# Fitting a nanobody to the helical face of a methyltransferase domain

The surface this nanobody covered was mostly helical, a mix of aliphatic and polar side chains with a loop alongside. It belonged to a bacterial methylated-DNA-[protein]-cysteine S-methyltransferase DNA binding domain-containing protein. Every complex described here was modelled, so both contacts and binding outcomes are predictions rather than measurements.

Target sequence: MAKHSDELAQQILTVVDLIPRGQVASYGQVARLAGLPQHARLVGYVLKQLDAGADLPWHRVINSQGKIGLGKLDDDGANVQQQKLLAEGVAVIAGKIDLKKYQWKG

Starting nanobody (VHH): EVQLVESGGGLVQPGRSLTLSCAASGFILEGTVNGWYRQAPGKQRELVAAIFREIFVYADSVKGRFTISRDNAKNSIYLQMNSLRPEDTALYYCARTNVYLSGGSKPVWGQGTQVTVSS

Predicted starting complex, target first:
Amino acid sequence: MAKHSDELAQQILTVVDLIPRGQVASYGQVARLAGLPQHARLVGYVLKQLDAGADLPWHRVINSQGKIGLGKLDDDGANVQQQKLLAEGVAVIAGKIDLKKYQWKG
Amino acid sequence: EVQLVESGGGLVQPGRSLTLSCAASGFILEGTVNGWYRQAPGKQRELVAAIFREIFVYADSVKGRFTISRDNAKNSIYLQMNSLRPEDTALYYCARTNVYLSGGSKPVWGQGTQVTVSS
């Protein structure tokens, strides 16, 4: 049970690590690519457990409506996910991203 | 004893094709991140292509010309290289890079196969 859960988390993190710079993927998309098509909520849970400074592109994962949802904050209270996306050239306007423009095709 | 063994390199004229093969022994490639990397003289090793499940990743410089594939029954990956250019000249390595699929497994690298594209 615990070992199985670790394996699922590892599949999810592997998919997230493959999302290209400047592109985004939805929770459901990551779940499907990880071989877990009905586990979008598990993707959210796994990414929520990561530190904001994790050396993995967790910031590229958003919901199916194009909204950022990972509430990690920096020392000034600014949203880390938004900052990382903007640094990659992904426009974030009022917490939303244009999926037609930025969604990863994987 | 885990190994990756590359083959298929050689000297070819520009515009021609080559297929590189990589056979794994001592472990199963399916379910892991597998890729081709290359290193030209004086340059850092760079990713050429990678495969994980249904995900395919390519360097911009090779998109549309190179195709990675995996044959799970043969425990092998391949790199089809079309429209070769002198800039593709490099030592090509096969690798398994399971950073997050671990149990603590180290990356596995082959010894490389030379591809030389010259008139």
């Amino acid at each position: 049970m615990a070992k199985h859960s670790d394996e699922l988390a590892q599949q999810i993190l592997t998919v997230v690590d493959l999302i290209p710079r400047g592109q985004v993927a939805s929770y459901g998309q990551v779940a499907r690519l990880a071989g877990l098509p009905q586990h979008a909520r598990l993707v959210g849970y796994v990414l929520k457990q990561l530190d904001a400074g994790a050396d993995l592109p967790w910031h590229r994962v958003i919901n199916s409506q194009g909204k950022i949802g990972l509430g990690k904050l920096d020392d000034d209270g600014a949203n880390v996910q938004q900052q990382k996306l903007l640094a990659e050239g992904v426009a974030v306007i009022a917490g939303k991203i244009d999926l037609k423009k930025y969604q990863w095709k994987g | 004893e885990v190994q990756l063994v590359e083959s298929g390199g050689g000297l070819v004229q520009p515009g021609r094709s080559l297929t590189l093969s990589c056979a794994a022994s001592g472990f199963i490639l399916e379910g892991t991140v597998n890729g081709w990397y290359r290193q030209a003289p004086g340059k850092q090793r760079e990713l050429v292509a990678a495969i994980f499940r249904e995900i395919f990743v390519y360097a911009d410089s090779v998109k549309g010309r190179f195709t990675i594939s995996r044959d799970n029954a043969k425990n092998s990956i391949y790199l089809q290289m079309n429209s070769l250019r002198p800039e593709d000249t490099a030592l090509y390595y096969c690798a398994r890079t399971n950073v997050y699929l671990s149990g603590g497994s180290k990356p596995v690298w082959g010894q490389g196969t030379q591809v030389t594209v010259s008139s």

Numbering runs sequentially along each chain, with no antibody scheme. At the start, CDR2 residues F52, I55 and V57 together covered target T14, V15, L18, L33 and W104. Binder R53 hydrogen-bonded to the backbone of target L33 and lay against A34. In CDR3, Y100 rested on target L13, D17 and L56, and L101 met target Q10. Each mutant was built on and compared with the reference, meaning the best design up to that point.

## CDR3 near target D17

The first mutant, T97K with N98T, ranked better than the start and became the reference. Neither original residue had a steady contact. K97 formed a salt bridge with target D17, while T98 only grazed target Q10. The binder also shifted: Y100 left its site, and V99 settled against target L13 and T14 with a backbone hydrogen bond to Q10. Pairing the aspartate's charge was a plausible source of the gain, though the edits were not tested separately.

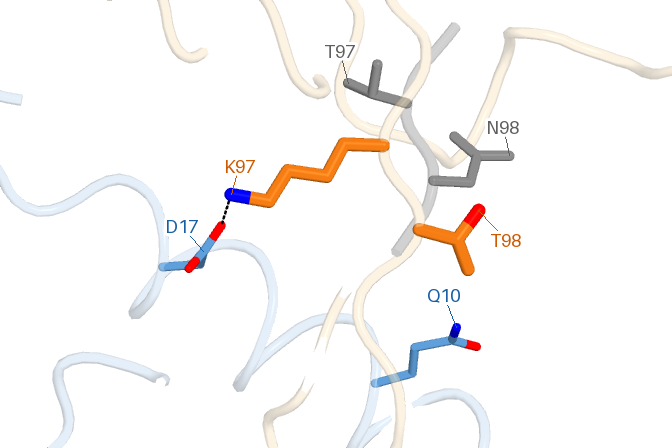
T97K and N98T beside target Q10 and D17, with old side chains in gray, new ones in orange and target residues in blue. Here and below, any dashes link polar atoms that lie close in one sampled model; a bond that most other predictions lack is treated as absent in the text.

## The loops around target T14 and L18

F52Y with G103R ranked worse and was dropped. Y52 covered target T14, V15 and L18 as phenylalanine had. G103 had brushed target L50, D55 and L56, whereas arginine found no lasting partner. Nearby, binder L101 traded target D6, A9 and Q10 for L13, and V99 reached target L56. Replacing a flexible glycine may have rearranged CDR3 unfavorably.

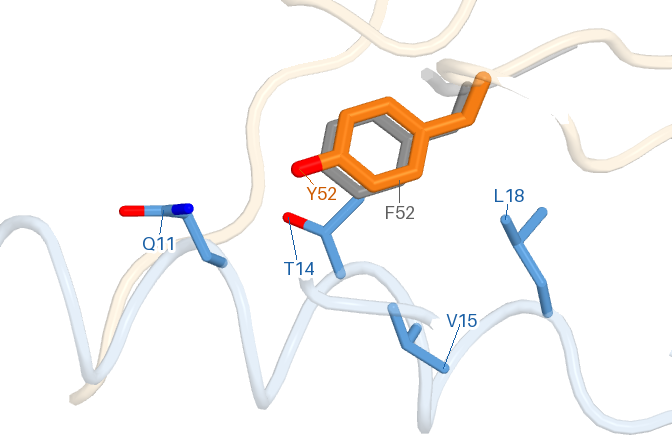
F52Y with target Q11, T14, V15 and L18.

Predicted binding was far weaker for F52Y, I55Y, V57W and K97R together. In the reference, I55 sat among target V15, L18, L33 and W104, with binder F52 and V57 sharing L18 and K97 paired with target D17. The mutant could not be placed reliably, so its contacts were unknown. Enlarging three neighbors around the same leucine may have crowded the patch.

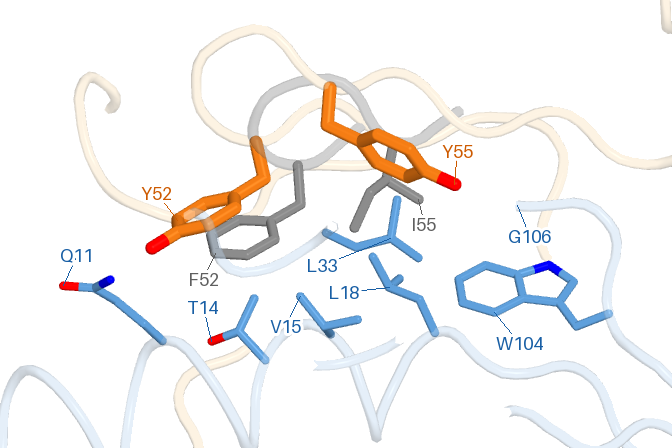
I55Y and F52Y with target residues including V15, L18, L33 and W104.

V33L plus V99L ranked higher, and both edits were carried forward. In CDR1, V33 had hardly reached target T14 and L18, while leucine lay against both. L99 kept valine's contacts with target L13, T14 and D17 and added L56, although its backbone hydrogen bond to Q10 disappeared. Binder G31 gained a backbone hydrogen bond to target Q11, F52 also met Q11, and T98 met target Q10, while L101 left target D6 and Q10. The slightly longer side chains probably filled space that valine had left open.

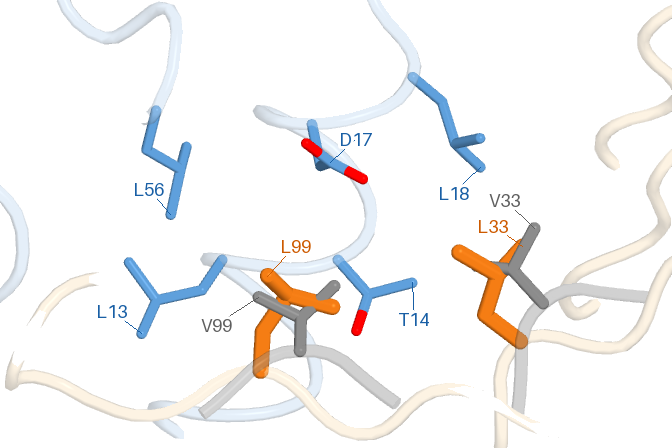
V99L and V33L with target L13, T14, D17, L18 and L56.

The mutant carrying I55D, L99N, Y100G and S102R was expected to be a much weaker binder, and the reference stood. No dependable model of the complex emerged. Y100 and S102 had made only glancing contacts, but I55 and L99 had occupied largely hydrophobic sites. Aspartate and asparagine are costly to strip of water without polar partners, which made those two edits the likelier culprits.

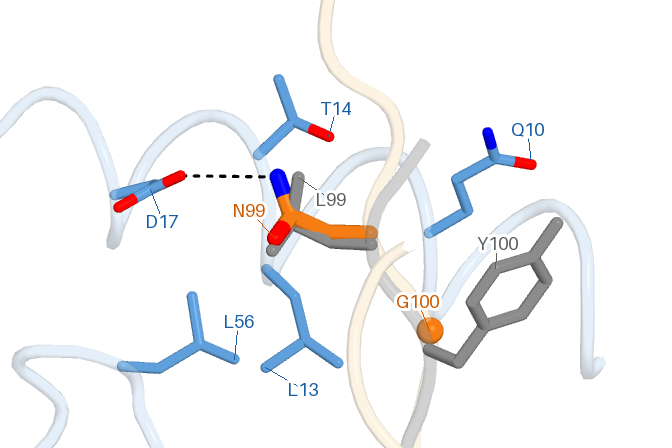
L99N and Y100G with target Q10, L13, T14, D17 and L56.

Taken together, N34M, R53N, L99I and Y100R were predicted to be harmless but no improvement, and were not kept. Binder position 34 stayed off the target, and position 100 remained marginal. N53 lost arginine's hydrogen bond and merely skimmed target L33 and A34. I99 held target L13, T14 and D17, giving up L56 but regaining the backbone bond to Q10. Binder G31 also lost its bond to target Q11. The interface apparently tolerated these exchanges, unless gains and losses cancelled.

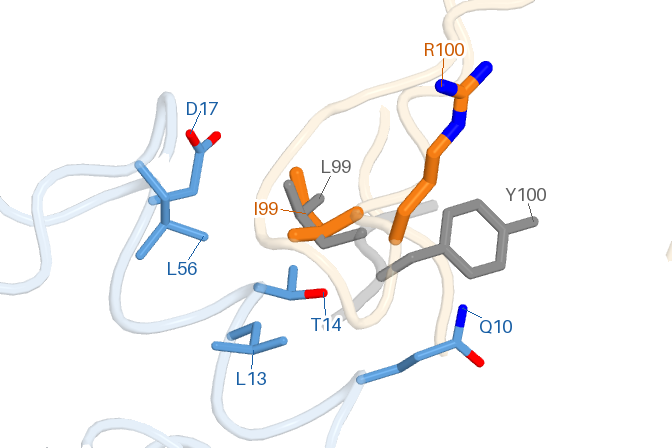
L99I and Y100R with target Q10, L13, T14, D17 and L56.

## Binder position 52 and its surroundings

F52Y paired with R53L ranked lower, leaving the reference unchanged. Y52 retained target T14, V15 and L18 but not Q11. Leucine's side chain could not donate arginine's hydrogen bond and made only faint contact with target L33 and A34. The G31 bond to target Q11 was lost, and CDR3 contacts shuffled. Much the same had happened in the previous mutant at no net cost, so the contacts did not fully explain the drop.

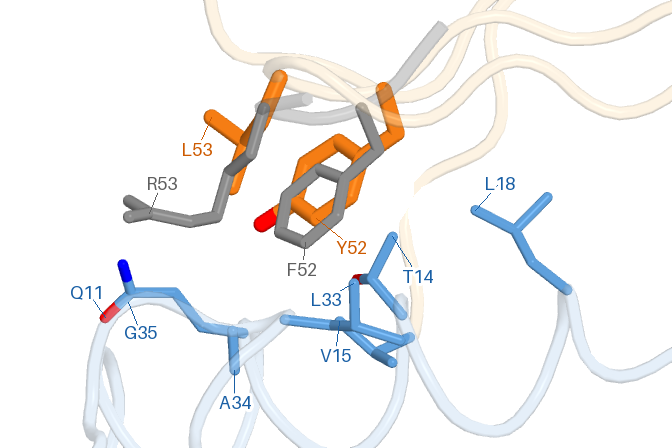
F52Y and R53L with target residues including T14, V15, L18, L33 and A34.

At the same positions, F52H and R53I were predicted to be very harmful, and neither was retained. The mutant had no trustworthy placement on the target. Histidine offered a smaller, more polar ring where phenylalanine had covered target Q11, T14, V15 and L18, and isoleucine could not replace the bond to the backbone of target L33. Two adjacent CDR2 contacts may therefore have suffered at once.

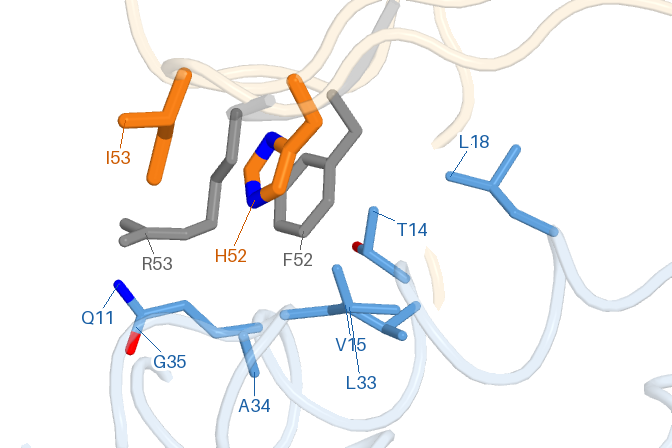
F52H and R53I with target residues including Q11, V15, L18, L33 and A34.

Combining F52I, L99K, L101D and S102R gave a mutant that ranked far worse and was set aside. The binder shifted, with I52 keeping only target T14 and K99 leaving the L13 and L56 site to graze Q10. D101 lost leucine's contacts with target L13, V46, Q49 and D51, and binder R53 came away from target L33 and A34. New polar contacts appeared, including a salt bridge from R102 to target D51 and hydrogen bonds to the Q49 and D51 backbones. They apparently could not make up for the lost hydrophobic contact.

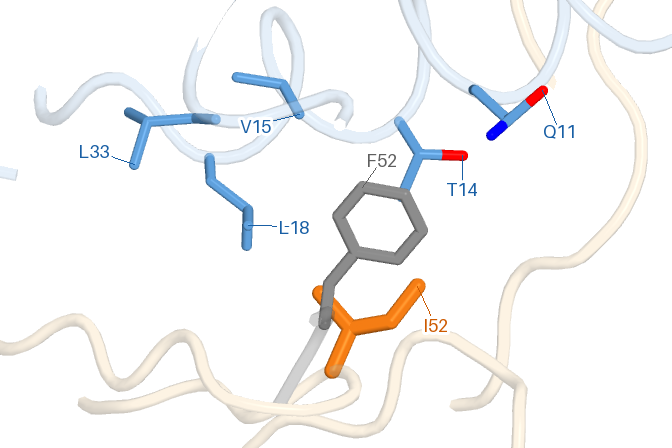
F52I with target Q11, T14, V15, L18 and L33.

With N34M, F52Y, F56L and V57K, predicted binding was stronger, and this mutant became the reference. Binder positions 34 and 56 had no steady target contact before or after. Y52 covered target T14, V15 and L18, and K57 lay against L18 as valine had, while both position 52 and G31 lost target Q11. These contacts did not explain the gain. Lysine can lay its hydrocarbon stem on a leucine while keeping its charge in water, and the noncontacting edits might have adjusted loop support, but no single edit could be credited.

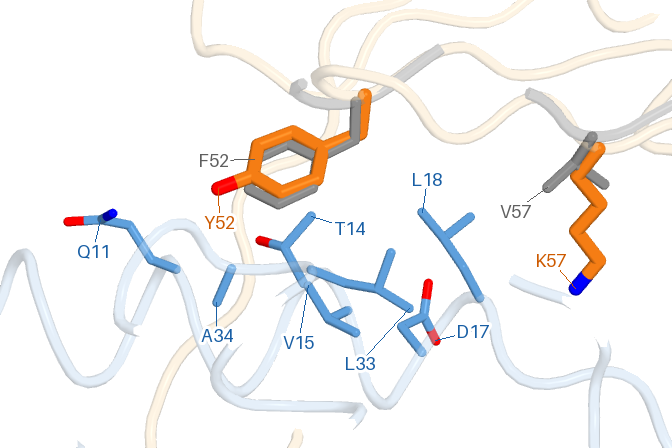
F52Y and V57K with target residues including T14, V15, D17 and L18.

## Polar positions along the three loops

E30A with T32S ranked about the same as the new reference and was not adopted. Neither CDR1 position engaged the target steadily in either form, which probably explained why removing a charge and a methyl group mattered so little.

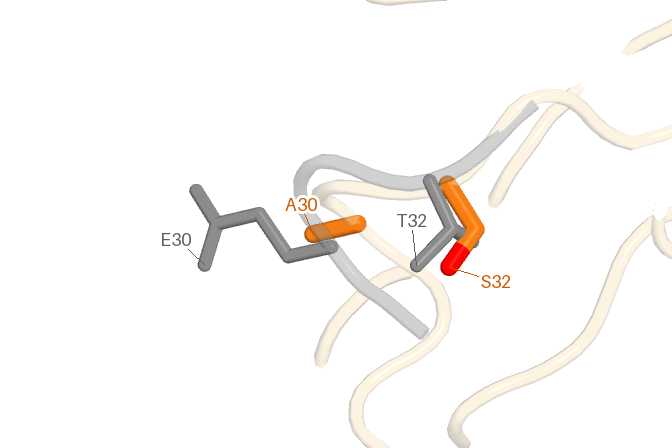
E30A and T32S, with no target residue close enough to be drawn.

Pairing E30A with E54T left predicted binding essentially unchanged, so the reference stayed. Binder position 30 again made no contact. E54 had lacked a steady partner, and threonine only brushed target L33, seemingly too lightly to matter.

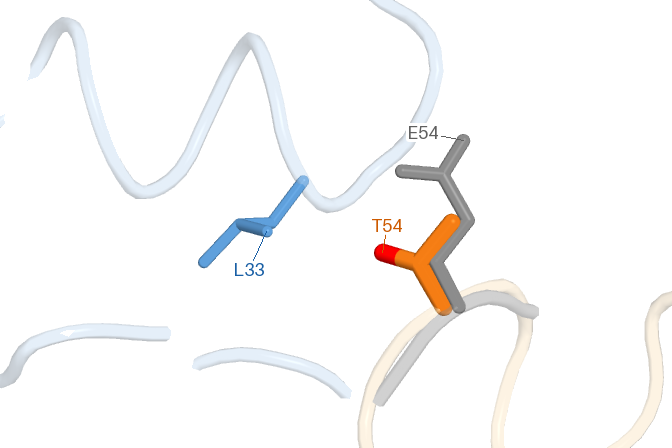
E54T beside target L33.

E54T with K106L ranked neither appreciably higher nor lower and was not carried forward. T54 made the same slight approach to target L33, while binder position 106 stayed out of the interface as either lysine or leucine. An added hydrophobic side chain presumably had little to offer without a surface to cover.

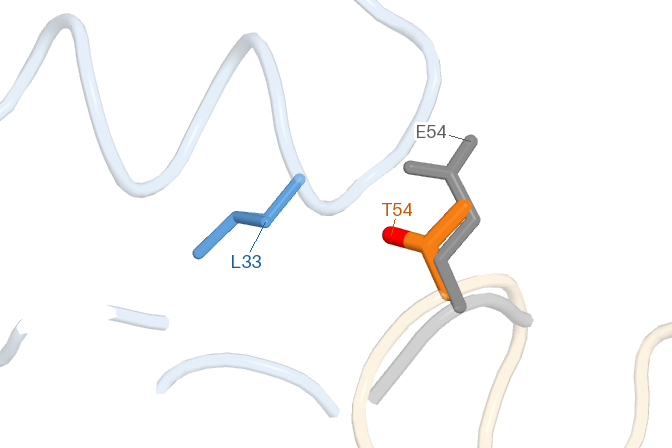
E54T, from the mutant also carrying K106L, beside target L33.

## From target L18 and L33 across to D17

Y52Q and I55Y together ranked far lower and were discarded. The reference residues had jointly covered target T14, V15, L18, L33 and W104, but the mutant's binding geometry was too uncertain to read. Glutamine removed an aromatic face, while tyrosine put a bulky ring where a compact, branched side chain had fitted. Either could have disrupted the patch.

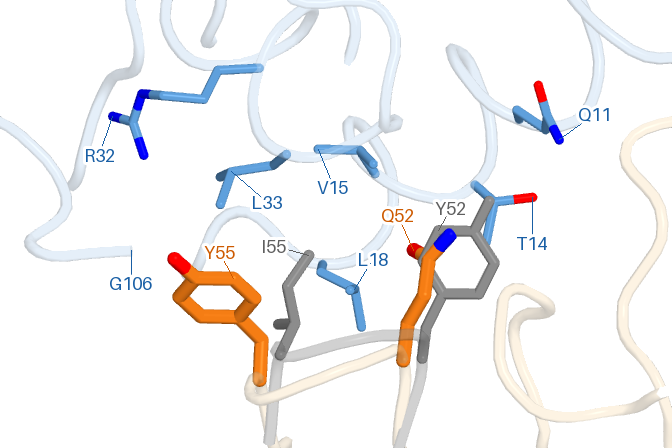
I55Y and Y52Q with target residues including T14, V15, L18, L33 and W104.

The binder edits L33D and R53S were expected to give a much weaker binder, and the reference was kept. Without a credible model of this complex, the explanation rested on the old contacts. Aspartate brought a negative charge to the position that had covered target T14 and L18, near the acidic D17. Serine was probably too short to reach the backbone of target L33.

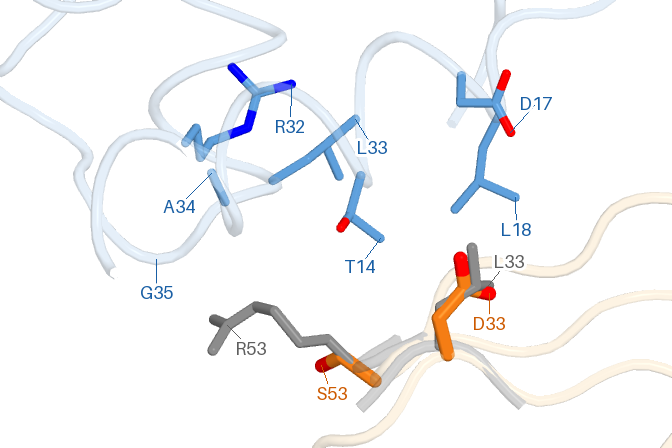
Binder L33D and R53S with target residues including T14, D17, L18, L33 and A34.

R53L, L99P, S102N and G103R were predicted to be strongly harmful as a set. L53 kept target A34 but lost the hydrogen bond. P99 met target Q10 instead of L13, T14, D17 and L56, and position 102 moved its light contact from target D51 and A54 to Q10. Binder Y100 took over target L13 and L56, and R103 replaced K97 as the salt bridge partner of target D17. Proline's constrained backbone may have helped reshape CDR3, and reaching the same target residues from other positions was apparently no substitute.

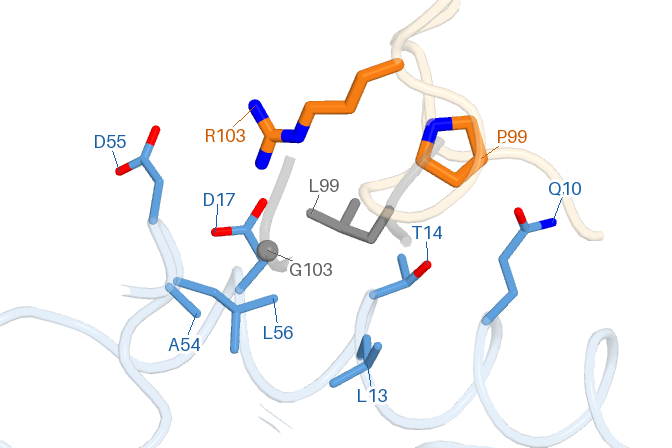
L99P and G103R with target residues including Q10, L13, D17 and L56.

## The whole interface

The best design overall carried V33L, N34M, F52Y, F56L, V57K, T97K, N98T and V99L. It ranked far better than the start, and its interface was predicted with confidence.

Final sequence: EVQLVESGGGLVQPGRSLTLSCAASGFILEGTLMGWYRQAPGKQRELVAAIYREILKYADSVKGRFTISRDNAKNSIYLQMNSLRPEDTALYYCARKTLYLSGGSKPVWGQGTQVTVSS

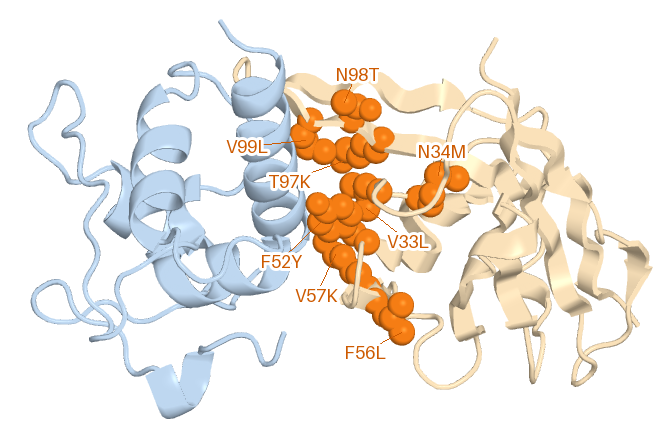
The final complex, with the target in pale blue, the binder in pale orange and side chains that differ from the start as orange spheres.

The predictions favored hydrophobic cover over target L13, T14, V15 and L18, with a positive charge beside D17. On the binder, that meant leucine at 33, phenylalanine or tyrosine at 52, isoleucine at 55, lysine at 97 and an aliphatic residue at 99, where leucine also reached target L56. Valine or lysine at 57 covered the side of target L18. Binder R53 supplied a hydrogen bond to the target backbone, although one mutant with asparagine there held its rank.

The predictions disfavored combinations that put polar or charged residues at binder 33, 55 or 99, tyrosine at 55, proline at 99, arginine at 103, or histidine, glutamine or isoleucine at 52. Because edits always came in groups, these preferences remained inferences. Changes at binder 30, 32, 54 and 106 made little difference, and new salt bridges did not rescue mutants that disturbed the central hydrophobic contacts.